# Editing an antibody Fv against tubulin-specific chaperone A

The target is tubulin-specific chaperone A from Mesangiospermae: MATIRNLKIKSGTCKRIIKELHSYEKEVEREAAKTADMKEKGADPYDLKQQENVLAESRMMIPDCRKRLEASLADLKGTLELHERFTDLPSHVKKA

The starting Fv, numbered sequentially along each chain, is: VH: EVQLVESGGGLVQPGGSLRLSCAASGFTVNDYRMNWVRQAPGKGLEWVSWIRQGLNKTYYADSVKGRFTISRDNAKNSLSLQMNSLRDEDTAVYYCARLWDGSPYDEIDVWGQGTTVTVSS VL: DIQMTQSPSSVSASVGDRVTITCRASQGDDDELAWYQQKPGKAPKFLIYAASLLASGVPSRFSGSGSGTDFTLTISSLQPEDFATYYCLQDDVKVLTFGGGTKVEIK

Every structure and binding outcome described here is computed, not measured.

## CDR-H2 and CDR-L1

The first candidate is VH L55V + VL E32D. VH L55 rests against target M61 and D64, while VL E32 forms a salt bridge with target R16. The pair ranks worse than the start. VL D32 keeps the bridge, but VH V55 only grazes target M61, so the shorter hydrophobic side chain may be the cost.

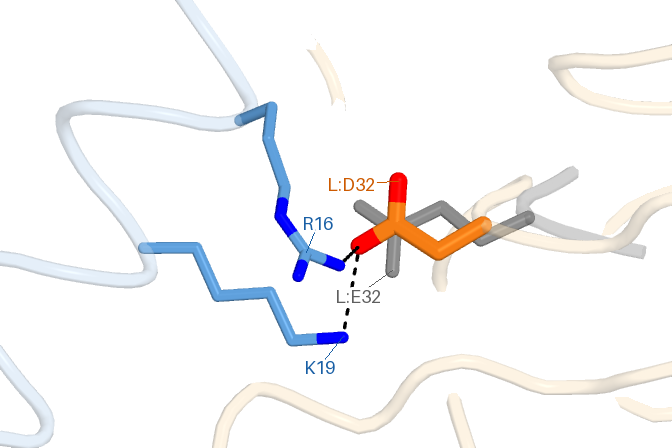
VL E32D is shown near target R16 and K19, with the old side chain gray, the new one orange and target residues blue. The close-ups each come from a single predicted structure, whose polar contacts are dashed; the description keeps to bonds found in a majority of the models.

In VH W50L + VH Y59K, the original tryptophan brushes target Y24, and the tyrosine lies against Y24 and hydrogen-bonds to target E27. Predicted binding is far weaker. No reliable pose emerges, so the new contacts are unknown, though losing both aromatic rings plausibly removes support.

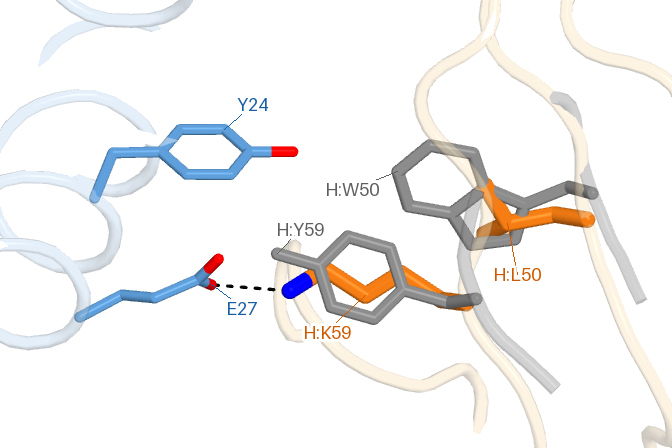
VH W50L and VH Y59K appear with target Y24 and E27.

VH R52Q replaces an arginine that bridges to target E20 and D64 and touches M61, but sits near the positive target R68. It ranks better and becomes the running best. Glutamine keeps the M61 contact and hydrogen-bonds to D64, while VH R33 takes over the E20 bridge, itself nearing R68. A neutral, polar side chain probably eases the crowding of positive charge.

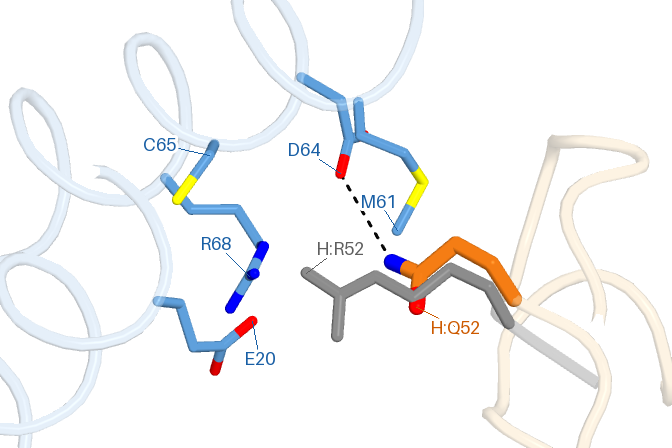
VH R52Q is shown among target E20, M61, D64, C65 and R68.

VL D29I + VL S52N changes residues that skim target K15 and K8, respectively. The ranking is about the same, and neither edit is kept. Neither new side chain holds a steady contact, suggesting that little was at stake.

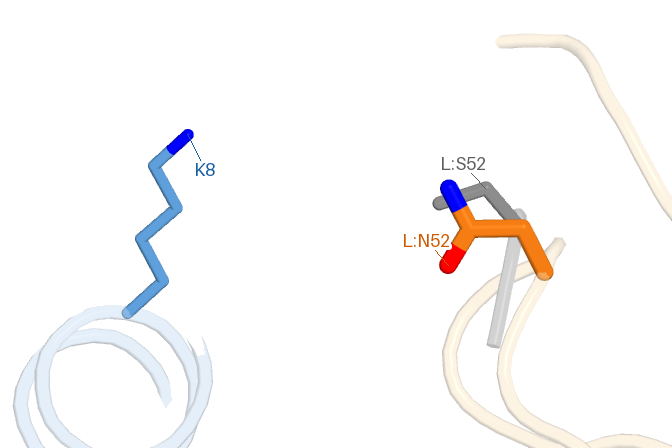
VL S52N appears beside target K8.

VH L55D puts an acid where leucine now nestles against target M60, M61 and D64. This candidate ranks far worse and yields no dependable pose. A carboxylate likely suits neither the greasy methionines nor the negative D64.

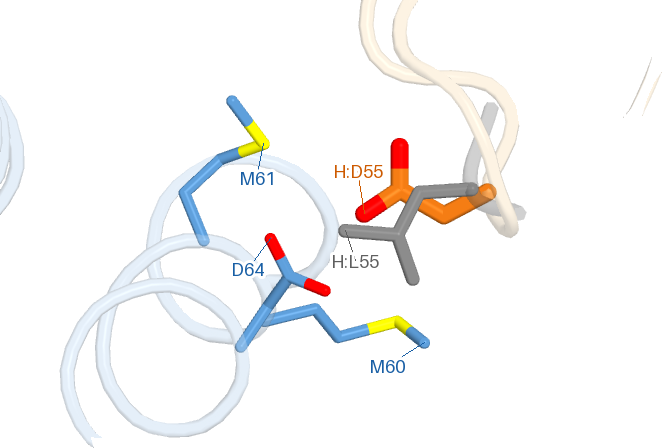
VH L55D is laid onto the earlier pose beside target M60, M61 and D64.

Next comes VH Q53R + VL E32W. The glutamine has no stable contact, and the glutamate pairs with target R16 and K19. Predicted binding is stronger, so both edits join the running best. VH R53 bridges to target D64 and leans on R68 despite their shared charge, while VL W32 covers target T13 and R16. The new bridge, the broad ring or both could explain the gain.

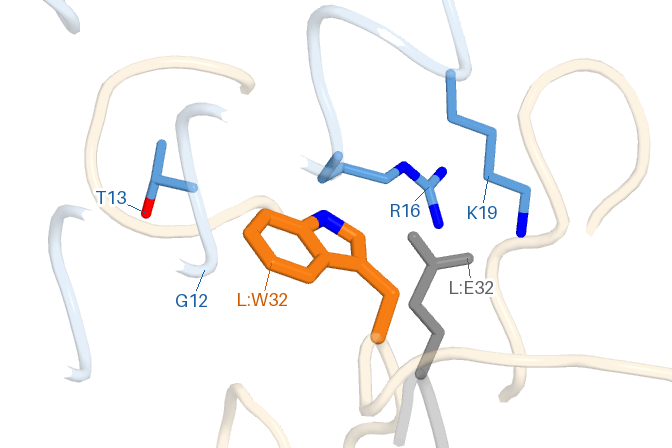
VL E32W is shown with target G12, T13, R16 and K19.

## CDR-L3 and the neighboring VH loops

VL D92S removes an aspartate that pairs with target K19. The ranking hardly moves, and the running best stands. Serine merely grazes target R16, so that salt bridge seems dispensable, perhaps because other VL acids lie nearby.

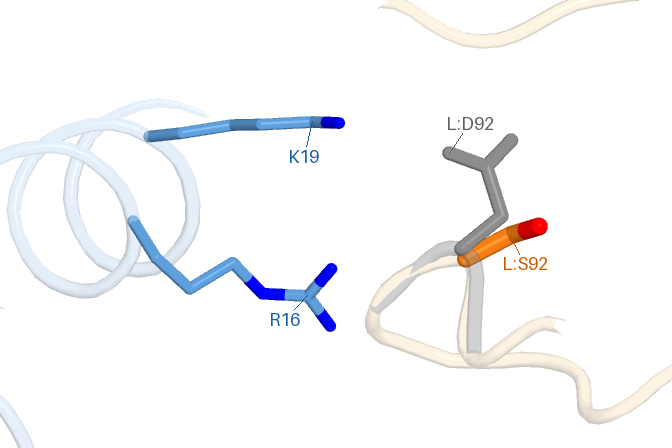
VL D92S appears with target R16 and K19.

VH R33M + VH K57H alters an arginine near target R68 and a lysine that bridges to target E27, hydrogen-bonds to S58 and touches E57 and M61. The result ranks far worse. Methionine finds no steady partner, and histidine contacts target Y24, S58 and M61 but offers E27 only a hydrogen bond. VH Q52 and R53 also lose their bonds to target D64, so weaker pairing with the target's acids is a likely cause.

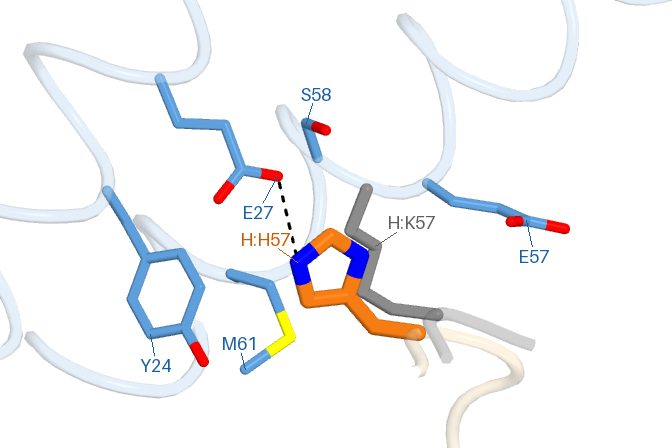
VH K57H is shown among target Y24, E27, E57, S58 and M61.

In VH W50Y + VL V93R, the tryptophan now rests on target M61, and the valine against target K19, E20 and Y24. Predicted binding is much weaker. Tyrosine only brushes Y24, while arginine bridges to E20 but approaches target R16 and R68. Lost packing and charge repulsion may outweigh the new bridge.

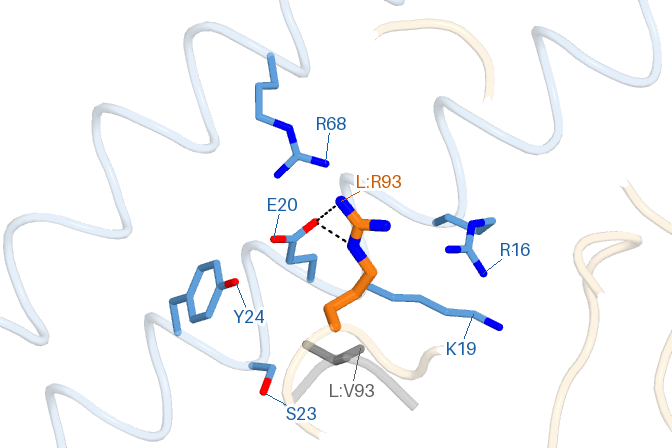
VL V93R appears with target R16, K19, E20, S23, Y24 and R68.

VH S103N + VL K94R replaces a serine that skims target T13 and D75, and a lysine that hydrogen-bonds to target S23, lies along Y24 and bridges to E27 near R30. The candidate ranks about level and is set aside. Asparagine gains a hydrogen bond to D75, while arginine keeps the E27 bridge but loses S23 and Y24. These effects may cancel.

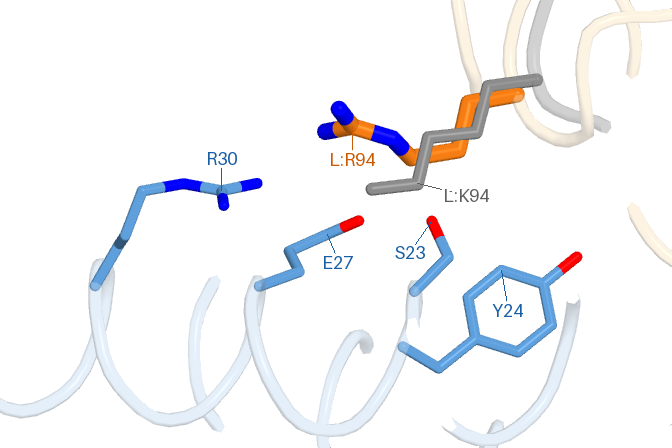
VL K94R is shown with target S23, Y24, E27 and R30.

With VH Q52L + VH P104H, the outgoing glutamine touches target M61 and hydrogen-bonds to D64, and the proline touches target I9 and has a backbone hydrogen bond with T13. This ranks far worse. Leucine retains M61 but cannot supply the D64 bond, and histidine scarcely reaches T13. Losses in either loop could be responsible.

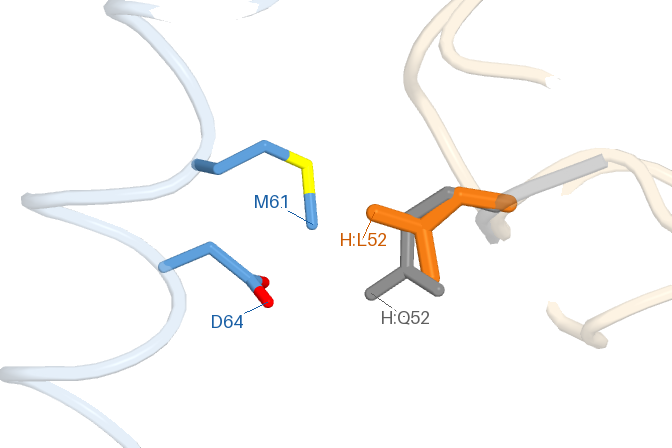
VH Q52L appears beside target M61 and D64.

VL D91Q changes an aspartate that holds target R16 through a salt bridge and a backbone hydrogen bond. Predicted binding is essentially unchanged, and the aspartate stays. Glutamine preserves the backbone bond, suggesting that the charge is optional here.

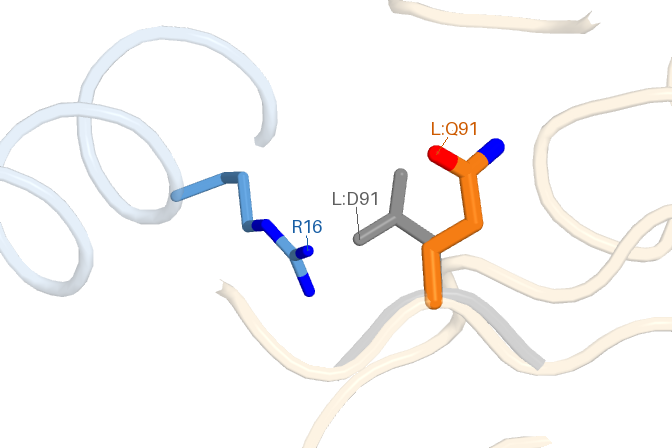
VL D91Q is shown with target R16.

## CDR-H3 and the loops on either side

VH N56K + VH Y105P replaces an asparagine that grazes target E57 and a tyrosine with no lasting contact. The pair ranks better and becomes the running best. Lysine settles against E57 and proline against target T13, although VH P104 loses its hold on target I9 and T13. Positive charge near an acid may help, as may a stiffer loop, but their effects cannot be separated.

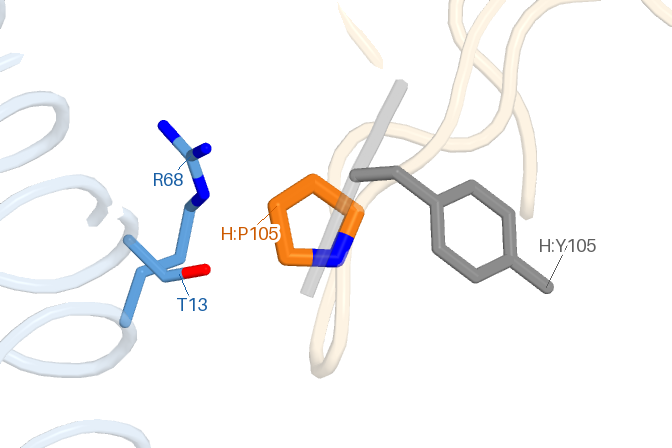
VH Y105P appears with target T13 and R68.

VH L55W + VH P105D changes the leucine on target M60, M61 and D64, and the new proline on target T13. Predicted binding weakens sharply. Tryptophan contacts target E57 and both methionines, aspartate has no steady partner, and VH W50 and Q52 come away from M61. The bulky ring may displace its neighbors, though losing the proline could also matter.

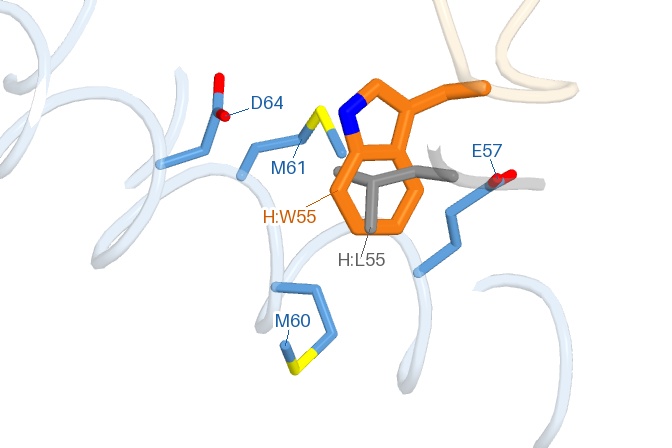
VH L55W is shown with target E57, M60, M61 and D64.

VL D92S + VL V93D revisits the aspartate paired with target K19 and the valine against target K19, E20 and Y24. It ranks worse. Serine makes no stable contact, VL D93 turns to target S23 and R30, and VH Q52 loses its bond to target D64. Because VL D92S alone made little difference earlier, losing the valine's packing is the likelier cause.

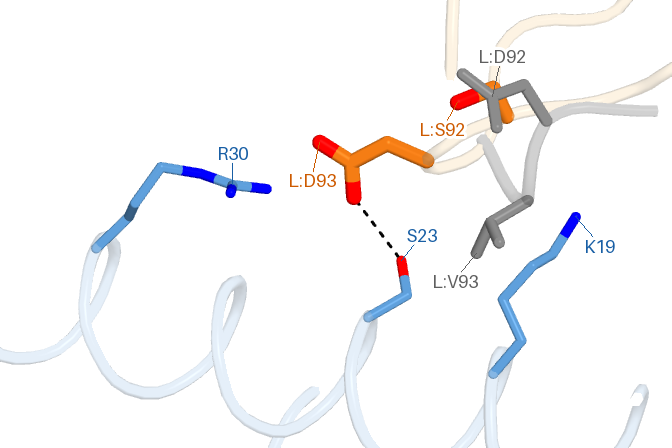
VL V93D and VL D92S appear with target K19, S23 and R30, with the old binder laid onto the new pose.

VL K94H exchanges the lysine that engages target S23, Y24 and E27. Predicted binding is weaker. Histidine stays against Y24 but loses S23 and reduces the E27 salt bridge to a hydrogen bond. Since arginine kept that bridge in a candidate that held level, a long, positive side chain appears useful.

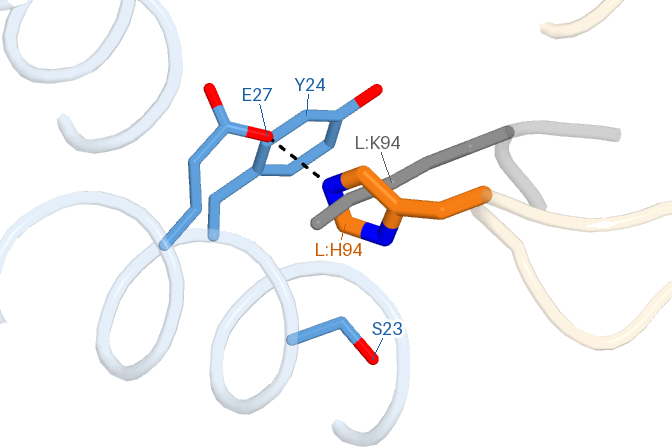
VL K94H is shown with target S23, Y24 and E27.

VH D101I replaces an aspartate that sits near the like-charged target D64 and has a backbone hydrogen bond with target R68. The candidate ranks worse. Isoleucine finds no steady contact, VH P105 and VL W32 leave target T13, and VH K56 leaves target E57. The aspartate may help position the loop, outweighing any repulsion.

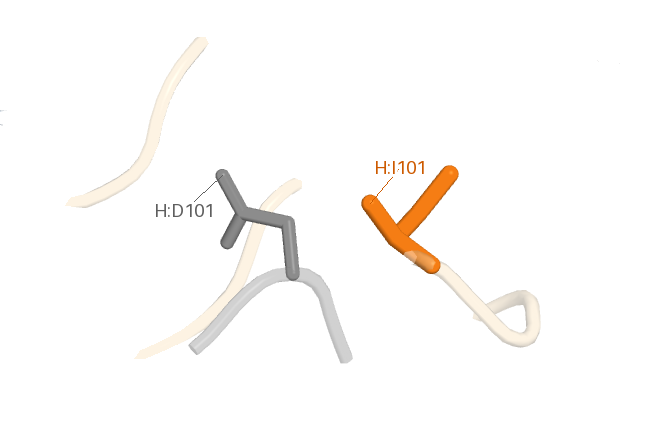
VH D101I is shown with the old binder laid onto the new pose and no target residue close enough to draw.

## The whole interface

The overall best design carries VH R52Q + VH Q53R + VH N56K + VH Y105P + VL E32W. It ranks far better than the start and has a confidently predicted interface.

Its sequence is: VH: EVQLVESGGGLVQPGGSLRLSCAASGFTVNDYRMNWVRQAPGKGLEWVSWIQRGLKKTYYADSVKGRFTISRDNAKNSLSLQMNSLRDEDTAVYYCARLWDGSPPDEIDVWGQGTTVTVSS VL: DIQMTQSPSSVSASVGDRVTITCRASQGDDDWLAWYQQKPGKAPKFLIYAASLLASGVPSRFSGSGSGTDFTLTISSLQPEDFATYYCLQDDVKVLTFGGGTKVEIK

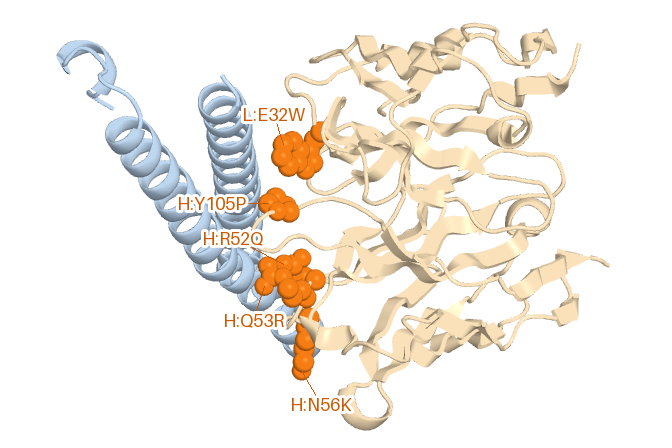
The whole complex shows the target in pale blue and the binder in pale orange, with side chains that differ from the start as orange spheres.

The predictions favor a CDR-H2 that covers target M60 and M61 with VH W50 and L55, and meets the surrounding acids with a neutral hydrogen-bonding residue at VH 52, tyrosine at VH 59 and positive side chains at VH 53, 56 and 57. Around target T13 and R16, they favor VL W32 and VH P105, apparently supported by VH D101. Near target Y24 and E27, they prefer a small hydrophobic residue at VL 93 and a long, positive one at VL 94. Many of these preferences come from paired edits and remain tentative.

The charge at either VL 91 or VL 92 appears expendable. The predictions argue against an acid at VH 55, arginine at VH 52, isoleucine at VH 101 and histidine at VL 94. Less directly, they also disfavor shrinking or enlarging VH L55, replacing VH W50 or placing either charge at VL 93.